# Mutating an antibody Fv against a Paracoccus CcdB family protein

The target is a CcdB family protein from Paracoccus. Its site spans strands, loops and part of a helix, mixing charged and polar side chains with nonpolar patches.

Target sequence: MAQFDVYRLPDGRHLVDLQTDLVTVEASRITAPMVRPTSPLALTRLTPPVRLNDQDWVVIVPQLAAIPARNLRQRVGSLSDHADEIFRAIDILTHGF

Starting Fv: VH: EVQLQQSGPVLVKPGASVKISCKASGYKYANLNMHWVRQSNGKSLEWIGRIYLKDDSTSYKHNFKDKASLTVDKSSSTAYMELHSLTSEDSAVYYCARGLGKYWGQGTTLTVSS VL: QAVVTQESALTTSPGETVTLTCRSSTGAITAENSVNWVQEKPDHLFTGLIAGTYDRLPGVPARFSGSLIGDKAALTITGAQTEDEAIYFCALYHEDLHVFGGGTKLTVL

A model of the two together, with the target as the first chain:
Amino acid sequence: MAQFDVYRLPDGRHLVDLQTDLVTVEASRITAPMVRPTSPLALTRLTPPVRLNDQDWVVIVPQLAAIPARNLRQRVGSLSDHADEIFRAIDILTHGF
Amino acid sequence: EVQLQQSGPVLVKPGASVKISCKASGYKYANLNMHWVRQSNGKSLEWIGRIYLKDDSTSYKHNFKDKASLTVDKSSSTAYMELHSLTSEDSAVYYCARGLGKYWGQGTTLTVSS
Amino acid sequence: QAVVTQESALTTSPGETVTLTCRSSTGAITAENSVNWVQEKPDHLFTGLIAGTYDRLPGVPARFSGSLIGDKAALTITGAQTEDEAIYFCALYHEDLHVFGGGTKLTVL
């Protein structure tokens, strides 16, 4: 379980793990959901477009949520090659710039 | 509402190059993958390659690396595939597709005949 | 170089459950891979059904599902319809490349 790992939930939702590997928080990970680019949620600088397994997605950074680590079971890939865009969106959300 | 419109059929001689276009309309989001696929004689599909419209990065199947060149014009939402050094074995129907997903172009028939 | 193998043809009846498979010559298809399923209807009408091995694309009927079964990727149609008569291709994504299978002709009688 590493930062930027992507998990598929049993209901088909996708979550990206955004918690740094430098910090141990027992039993939870901070995550953001992902949606297809055709979603009306996919329209802001807080929603960076990403590529997962050569498919187009958008990360909904404003919807950060802590998820029990035991619920993150099916790893389907990683967004580590999009780290800079995702970090920029988090910085905007938390610091305004 | 989303449509991929490809350029019309092409008849050329061996050794020529051609450029096939794929214009996207009805999309509100520009940073998407465009894939190119061919089908020979109504048989199996061959994946040629993909271009990511955001940064123009490309990936090609090995046997198409020197055959195909993928580009994009973001201002017109048009992807292009240039095919080089054509032989009769390149005769096929060529398709563009968004992410091998729901939306595919209508196909462009390429005939290479001496 | 991977060769992707599919059943050449399958026959089913309306209301039946049918499973199409997709196998790689280089080994088991796993979570390290991603498989797309594409439908070809008459007159070269192509559309994607499944991406990321499991994920039904928007607008695709719920009767279509993707999975891994043993060493293979699978497309299952639960309650086949006559309009599901088509050719079904899988495309295996691995190491930034896609490889298509030969396609399965599904007949619904």
């Amino acid at each position: 379980m590493a930062q930027f790992d992507v998990y598929r939930l049993p209901d088909g939702r996708h979550l990206v793990d955004l918690q740094t590997d430098l910090v141990t928080v027992e039993a939870s990970r901070i995550t953001a959901p992902m949606v297809r680019p055709t979603s009306p949620l996919a329209l802001t600088r807080l929603t960076p477009p990403v590529r997962l397994n050569d498919q187009d997605w958008v990360v909904i950074v404003p919807q950060l949520a802590a998820i029990p680590a035991r619920n993150l079971r099916q790893r389907v890939g990683s967004l580590s090659d999009h780290a800079d865009e995702i970090f920029r969106a988090i910085d905007i959300l938390t610091h305004g710039f | 509402e989303v449509q991929l419109q490809q350029s019309g059929p092409v008849l050329v001689k061996p050794g020529a190059s051609v450029k096939i276009s794929c214009k996207a309309s009805g999309y509100k989001y520009a940073n998407l993958n465009m894939h190119w696929v061919r089908q020979s004689n109504g048989k199996s599909l061959e994946w040629i390659g993909r271009i990511y419209l955001k940064d123009d990065s490309t990936s090609y199947k090995h046997n198409f690396k020197d055959k195909a060149s993928l580009t994009v014009d973001k201002s017109s939402s048009t992807a292009y595939m240039e095919l080089h050094s054509l032989t009769s074995e390149d005769s096929a129907v060529y398709y563009c597709a968004r992410g091998l997903g729901k939306y595919w172009g209508q196909g462009t028939t390429l005939t290479v005949s001496s | 170089q991977a060769v992707v193998t599919q059943e050449s043809a399958l026959t089913t009846s309306p209301g039946e459950t049918v499973t199409l498979t997709c196998r790689s010559s280089t080994g088991a298809i796993t979570a390290e891979n991603s498989v797309n399923w594409v439908q070809e209807k008459p007159d070269h009408l192509f559309t994607g059904l499944i991406a990321g091995t499991y994920d039904r694309l928007p607008g695709v009927p719920a009767r279509f599902s993707g999975s891994l079964i043993g060493d293979k990727a699978a497309l299952t149609i639960t309650g086949a319809q006559t309009e599901d008569e088509a050719i079904y291709f899988c495309a295996l994504y691995h190491e930034d490349l896609h490889v298509f299978g030969g396609g399965t002709k599904l007949t619904v009688l």

Every structure and binding effect described here is a computational prediction, not a measurement. Numbering is sequential along each chain. Binder residues are labelled VH or VL, and all others belong to the target. The baseline is the best design so far.

## The loops around target Asn53 to Asp56

Step 1 mutates VH leucine 32 to lysine. The leucine rests against Pro37 and Asp56. The variant is predicted to bind far less avidly than the baseline. No reliable pose emerges, possibly because a long, charged side chain fits poorly against the proline ring.

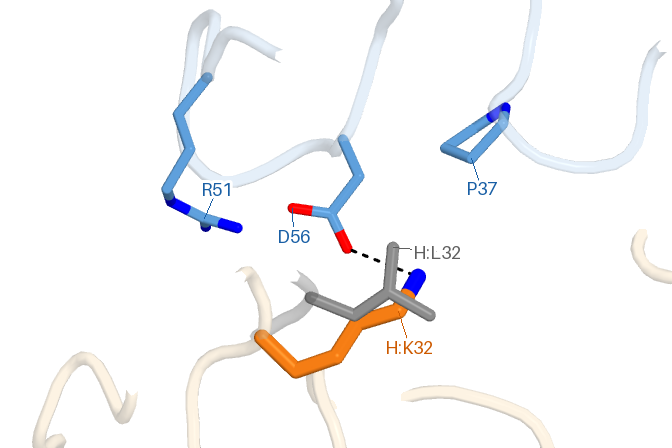
VH leucine 32 to lysine, with the old side chain gray, the new one orange, and target Pro37, Arg51 and Asp56 blue. These views use one predicted model apiece and draw its polar contacts as dashes; the text follows the consensus of the predictions, so the two can differ.

Step 2 changes VH arginine 50 to leucine. The arginine forms a salt bridge with Asp54 but lies near the positive Arg51. With this mutation, the modelled binder appears to bind much less tightly. Its placement is uncertain, but the salt bridge probably outweighs any repulsion.

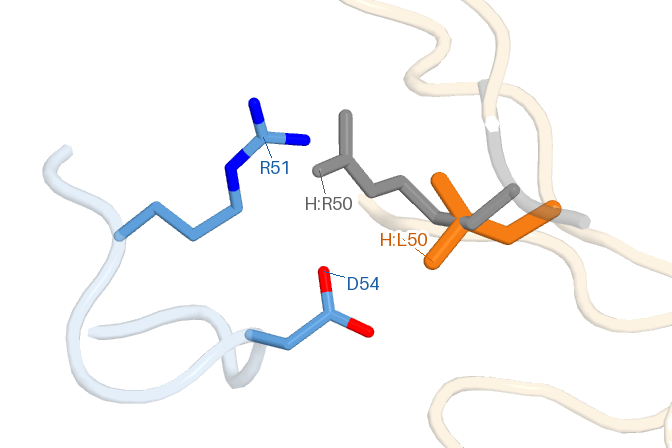
VH arginine 50 to leucine, beside target Arg51 and Asp54.

Step 3 pairs VH tyrosine 52 to methionine with VL tyrosine 93 to serine. The first ring lies against Arg51, the second against Asn53 and Asp54. Modelling suggests a large loss of affinity, with no dependable complex. Losing broad aromatic surfaces may be responsible, though neither mutation is isolated.

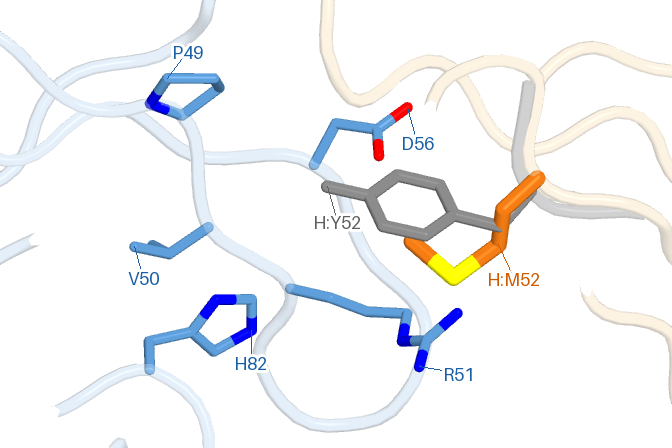
VH tyrosine 52 to methionine, overlaid on the earlier pose near target Pro49, Arg51 and His82.

Step 4 takes VL serine 34 to lysine. The serine touches Asn53. This variant is expected to bind far less avidly than the baseline. It cannot be placed with confidence, perhaps because lysine needs more room than this position offers.

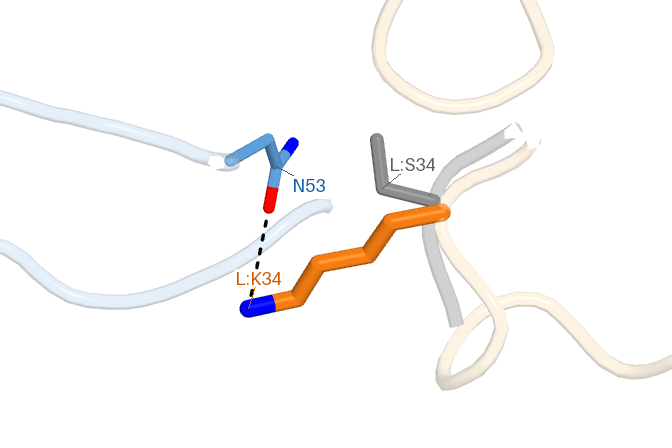
VL serine 34 to lysine, beside target Asn53.

## VL CDR2 and the CDR1 loops

Step 5 mutates VL leucine 57 to asparagine. The leucine only grazes Arg36. In the prediction, the binder appears to bind much more tightly, and it becomes the baseline. The asparagine makes no lasting target contact. Elsewhere, VL Ala31 meets Val76 and VL Glu32 meets Asn53 and Gly77, while some contacts with Asp54 and Gln55 disappear. The benefit may come indirectly, from a shift in how the Fv sits.

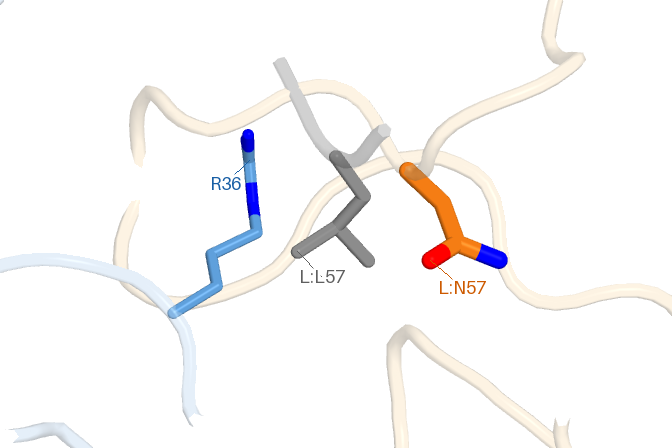
VL leucine 57 to asparagine, near target Arg36.

Step 6 changes VH leucine 32 to phenylalanine, at the contact with Pro37 and Asp56. Modelling suggests that the binder loses much of its affinity. The ring merely brushes Asp56, and VH Tyr27 leaves Pro37 and Thr38, although VH Tyr29 reaches Pro37. Taken with the lysine result, this suggests that shape matters as well as hydrophobicity.

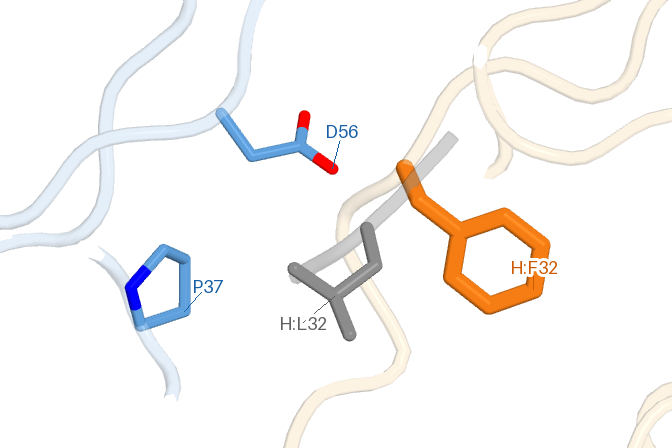
VH leucine 32 to phenylalanine, beside target Pro37 and Asp56.

Step 7 combines VH asparagine 31 to aspartate with VL serine 34 to valine. The asparagine touches Pro49, and the serine now hydrogen-bonds to Gln55 and the Asn53 backbone. The variant is predicted to bind far less avidly than the baseline, and its pose is unresolved. Valine lacks the bonding hydroxyl and aspartate puts charge beside a proline, so either could be costly.

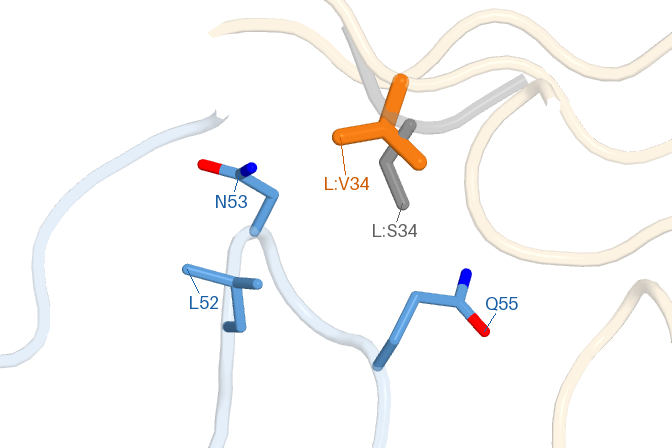
VL serine 34 to valine, overlaid on the earlier pose near target Leu52, Asn53 and Gln55.

## VH CDR3 and the surrounding loops

Step 8 mutates VH glycine 99 to aspartate. The glycine has no stable target contact in this baseline. The modelled binder appears to bind more tightly, and the mutation is kept. The aspartate sits near the similarly charged Asp56, while VH Lys102 gains contact with Arg36 and VL Arg56 loses its backbone hydrogen bond there. These contacts do not readily explain the gain.

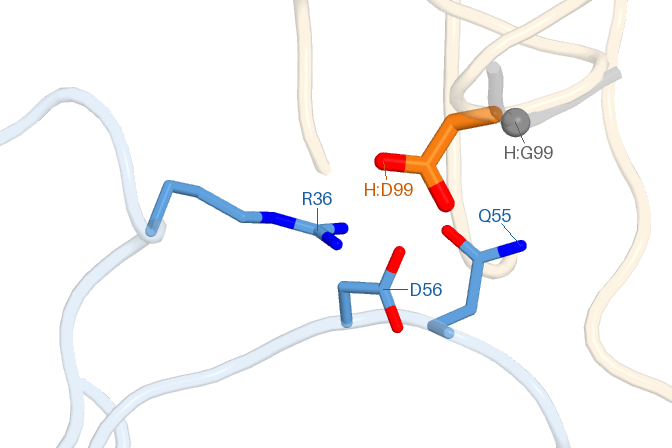
VH glycine 99 to aspartate, with target Arg36, Gln55 and Asp56.

Step 9 joins VH leucine 32 to isoleucine with VL aspartate 55 to glutamate. The leucine touches Pro37 and Asp56, and the aspartate forms a salt bridge with Arg36. Modelling suggests that the binder loses affinity. Isoleucine keeps leucine's partners, but glutamate gives up the bridge and only skims His14, and VH Lys102 leaves Arg36. The longer acid may misplace its charge, though the isoleucine could also contribute.

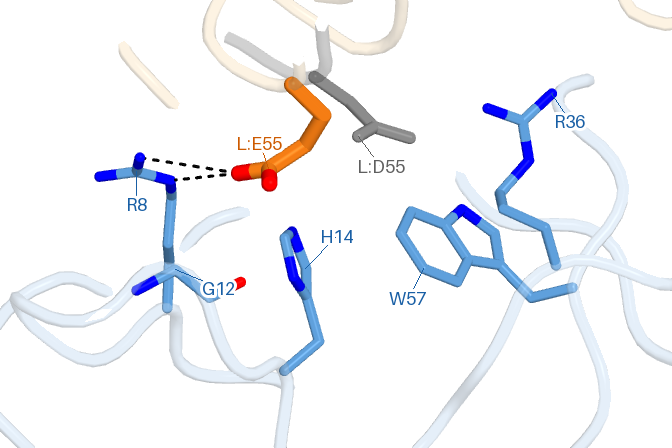
VL aspartate 55 to glutamate, with target Arg8, His14 and Arg36.

Step 10 changes VH lysine 28 to threonine. The lysine lies against Leu43. The variant is expected to bind less avidly than the baseline. Threonine holds no steady contact, and VH Tyr29 meets Leu43 instead. The shorter side chain probably lacks the reach for this target loop.

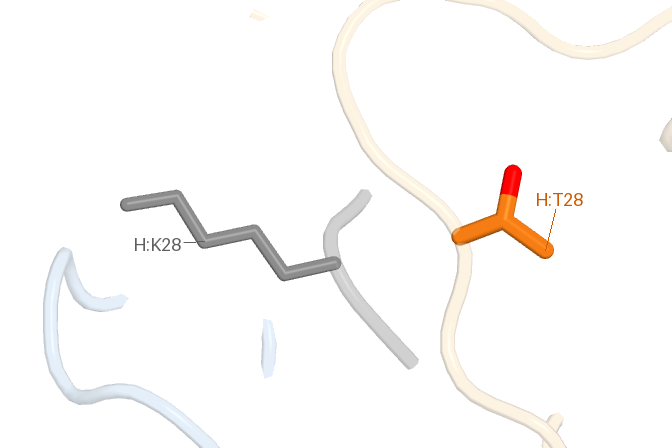
VH lysine 28 to threonine, with the old binder overlaid on the new pose.

Step 11 takes VH aspartate 99 to glutamine, removing the negative charge near Asp56. In the prediction, the binder appears to bind much less tightly. Glutamine rests against Asp56, and VH Lys102 loses Arg36. Any relief of repulsion seems outweighed by the extra length or the missing carboxylate.

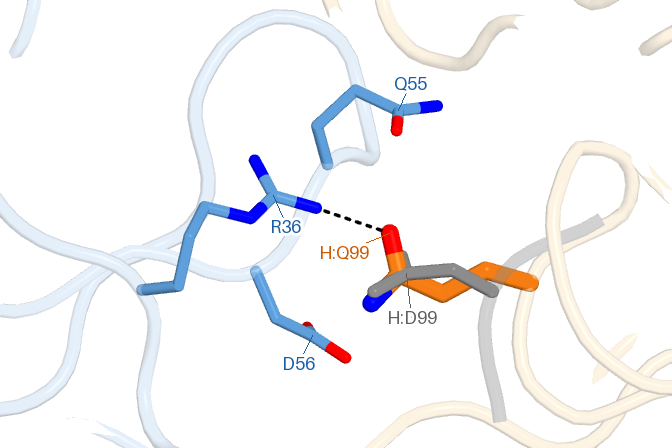
VH aspartate 99 to glutamine, with target Arg36, Gln55 and Asp56.

Step 12 combines VH tyrosine 29 to phenylalanine with VH lysine 102 to aspartate. The tyrosine contacts Ala42, Pro49 and Val58 and hydrogen-bonds to Thr47, while the lysine touches Arg36 despite their like charges. Modelling suggests a loss of affinity. Neither replacement keeps a steady target contact, although VL Asp55 gains a salt bridge with Arg8. The tyrosine hydroxyl may anchor its ring, but this step cannot separate the mutations.

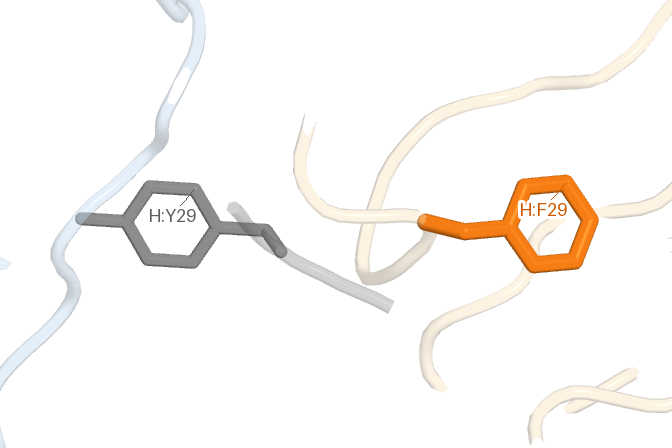
VH tyrosine 29 to phenylalanine, with the old binder overlaid on the new pose.

## Around target Asp56 and Arg8

Step 13 pairs VH asparagine 33 to serine with VL tyrosine 54 to phenylalanine. The asparagine hydrogen-bonds to Asp54 and, through its backbone, to Asp56. The tyrosine lies against Arg8 and hydrogen-bonds to Gln74. The variant is predicted to bind more avidly than the baseline, and both mutations carry forward.

Serine keeps the backbone bond and adds a side-chain bond to Asp56, while phenylalanine rests against Arg8 and Gln74. VH Asp99 now touches Gln55 and bonds to the Asp56 backbone, though VL CDR1 loses the contacts gained in step 5. A better polar fit around Asp56 may explain the gain, which belongs to the pair.

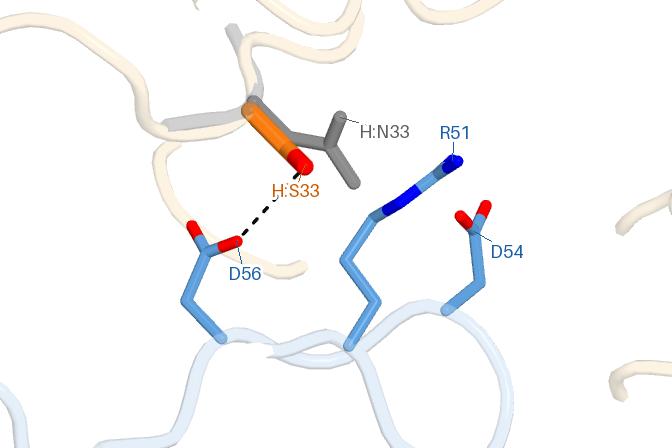
VH asparagine 33 to serine, with target Arg51, Asp54 and Asp56.

Step 14 mutates VL aspartate 55 to phenylalanine. In this baseline, the aspartate forms a salt bridge with Arg8. The modelled binder appears to bind far less tightly and finds no convincing pose. As in step 9, a short acid seems the better partner for the nearby target arginines.

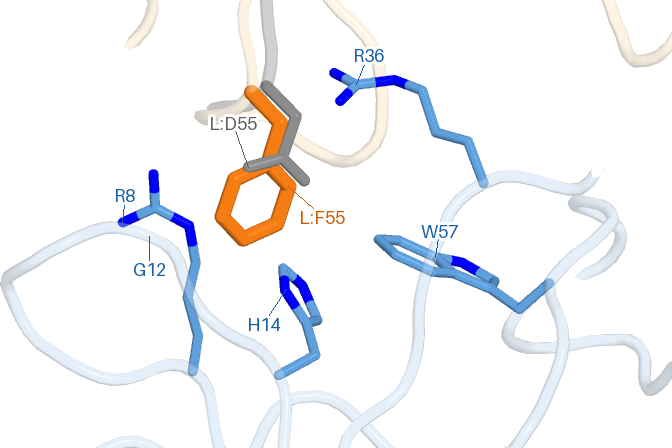
VL aspartate 55 to phenylalanine, overlaid on the earlier pose near target Arg8, His14 and Arg36.

## The CDR3 loops

Step 15 changes VH aspartate 99 to serine. The aspartate contacts Gln55 and the Asp56 backbone. Modelling suggests that the binder loses affinity. Serine hydrogen-bonds to Asp56 and, through its backbone, to Gln55, but VH Arg50 loses its packing against Asp54. Since glycine, glutamine and serine all trail aspartate, a short carboxylate may help organize this region.

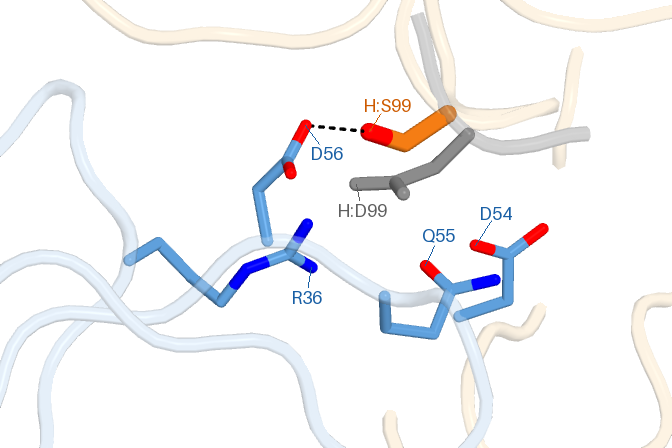
VH aspartate 99 to serine, with target Asp54, Gln55 and Asp56.

Step 16 takes VL histidine 94 to tyrosine. The histidine has no persistent target contact. The variant is expected to bind about as well as the baseline and is not kept. Tyrosine also finds no partner, which probably explains the tolerance.

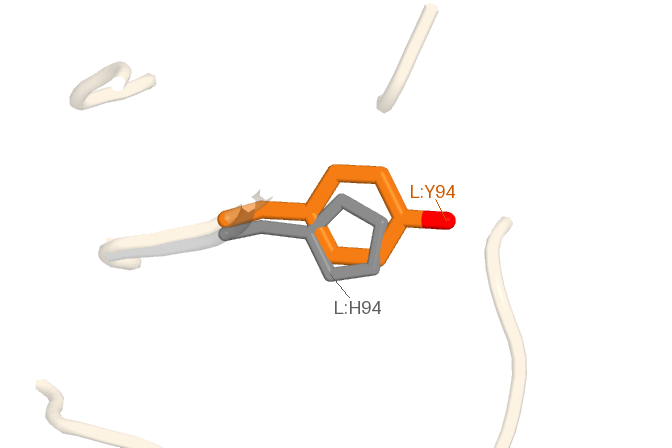
VL histidine 94 to tyrosine, with no target residue close enough to draw.

Step 17 mutates VH lysine 102 to aspartate alone. The lysine now makes only glancing contact with Asp56. In the prediction, the binder appears to bind about as tightly, and the baseline stands. The aspartate makes no steady contact. This points to the VH Tyr29 mutation as the likelier cost in step 12, although the baseline has since changed.

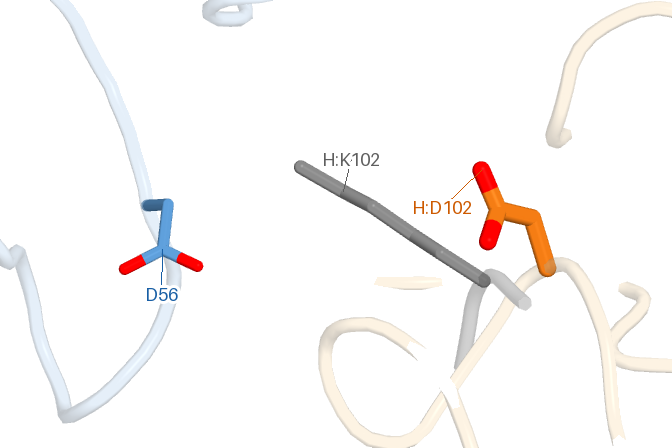
VH lysine 102 to aspartate, near target Asp56.

## The whole interface

The best design comes from step 13. It carries VH asparagine 33 to serine, VH glycine 99 to aspartate, VL tyrosine 54 to phenylalanine and VL leucine 57 to asparagine. It is predicted to bind far better than the starting Fv, with a confidently modelled interface.

Final Fv: VH: EVQLQQSGPVLVKPGASVKISCKASGYKYANLSMHWVRQSNGKSLEWIGRIYLKDDSTSYKHNFKDKASLTVDKSSSTAYMELHSLTSEDSAVYYCARDLGKYWGQGTTLTVSS VL: QAVVTQESALTTSPGETVTLTCRSSTGAITAENSVNWVQEKPDHLFTGLIAGTFDRNPGVPARFSGSLIGDKAALTITGAQTEDEAIYFCALYHEDLHVFGGGTKLTVL

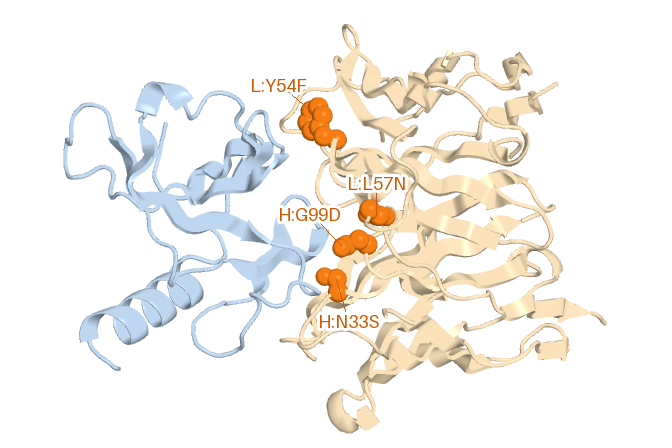
The final complex, with the target pale blue, the binder pale orange and the mutated side chains as orange spheres.

The predictions favor a close polar fit around target Asn53 to Asp56: small hydrogen-bonding side chains at VH 33 and VL 34, aspartate at VH 99, and VH Arg50 paired with Asp54. VH Tyr52 and VL Tyr93, changed only together, supply aromatic packing alongside. On one flank, the models favor VH Leu32 against Pro37, a long side chain at VH 28, and VH Tyr29 bonded to Thr47. On the other, they favor a ring at VL 54 and aspartate at VL 55 facing Arg8, with asparagine over leucine at VL 57.

The predictions argue against lysine or phenylalanine at VH 32, added bulk at VL 34, and giving up the salt bridges of VH Arg50 or VL Asp55. A nearby like charge is not reason enough to mutate a residue here, since every neutral replacement tried for VH Arg50 or VH Asp99 lowers predicted affinity.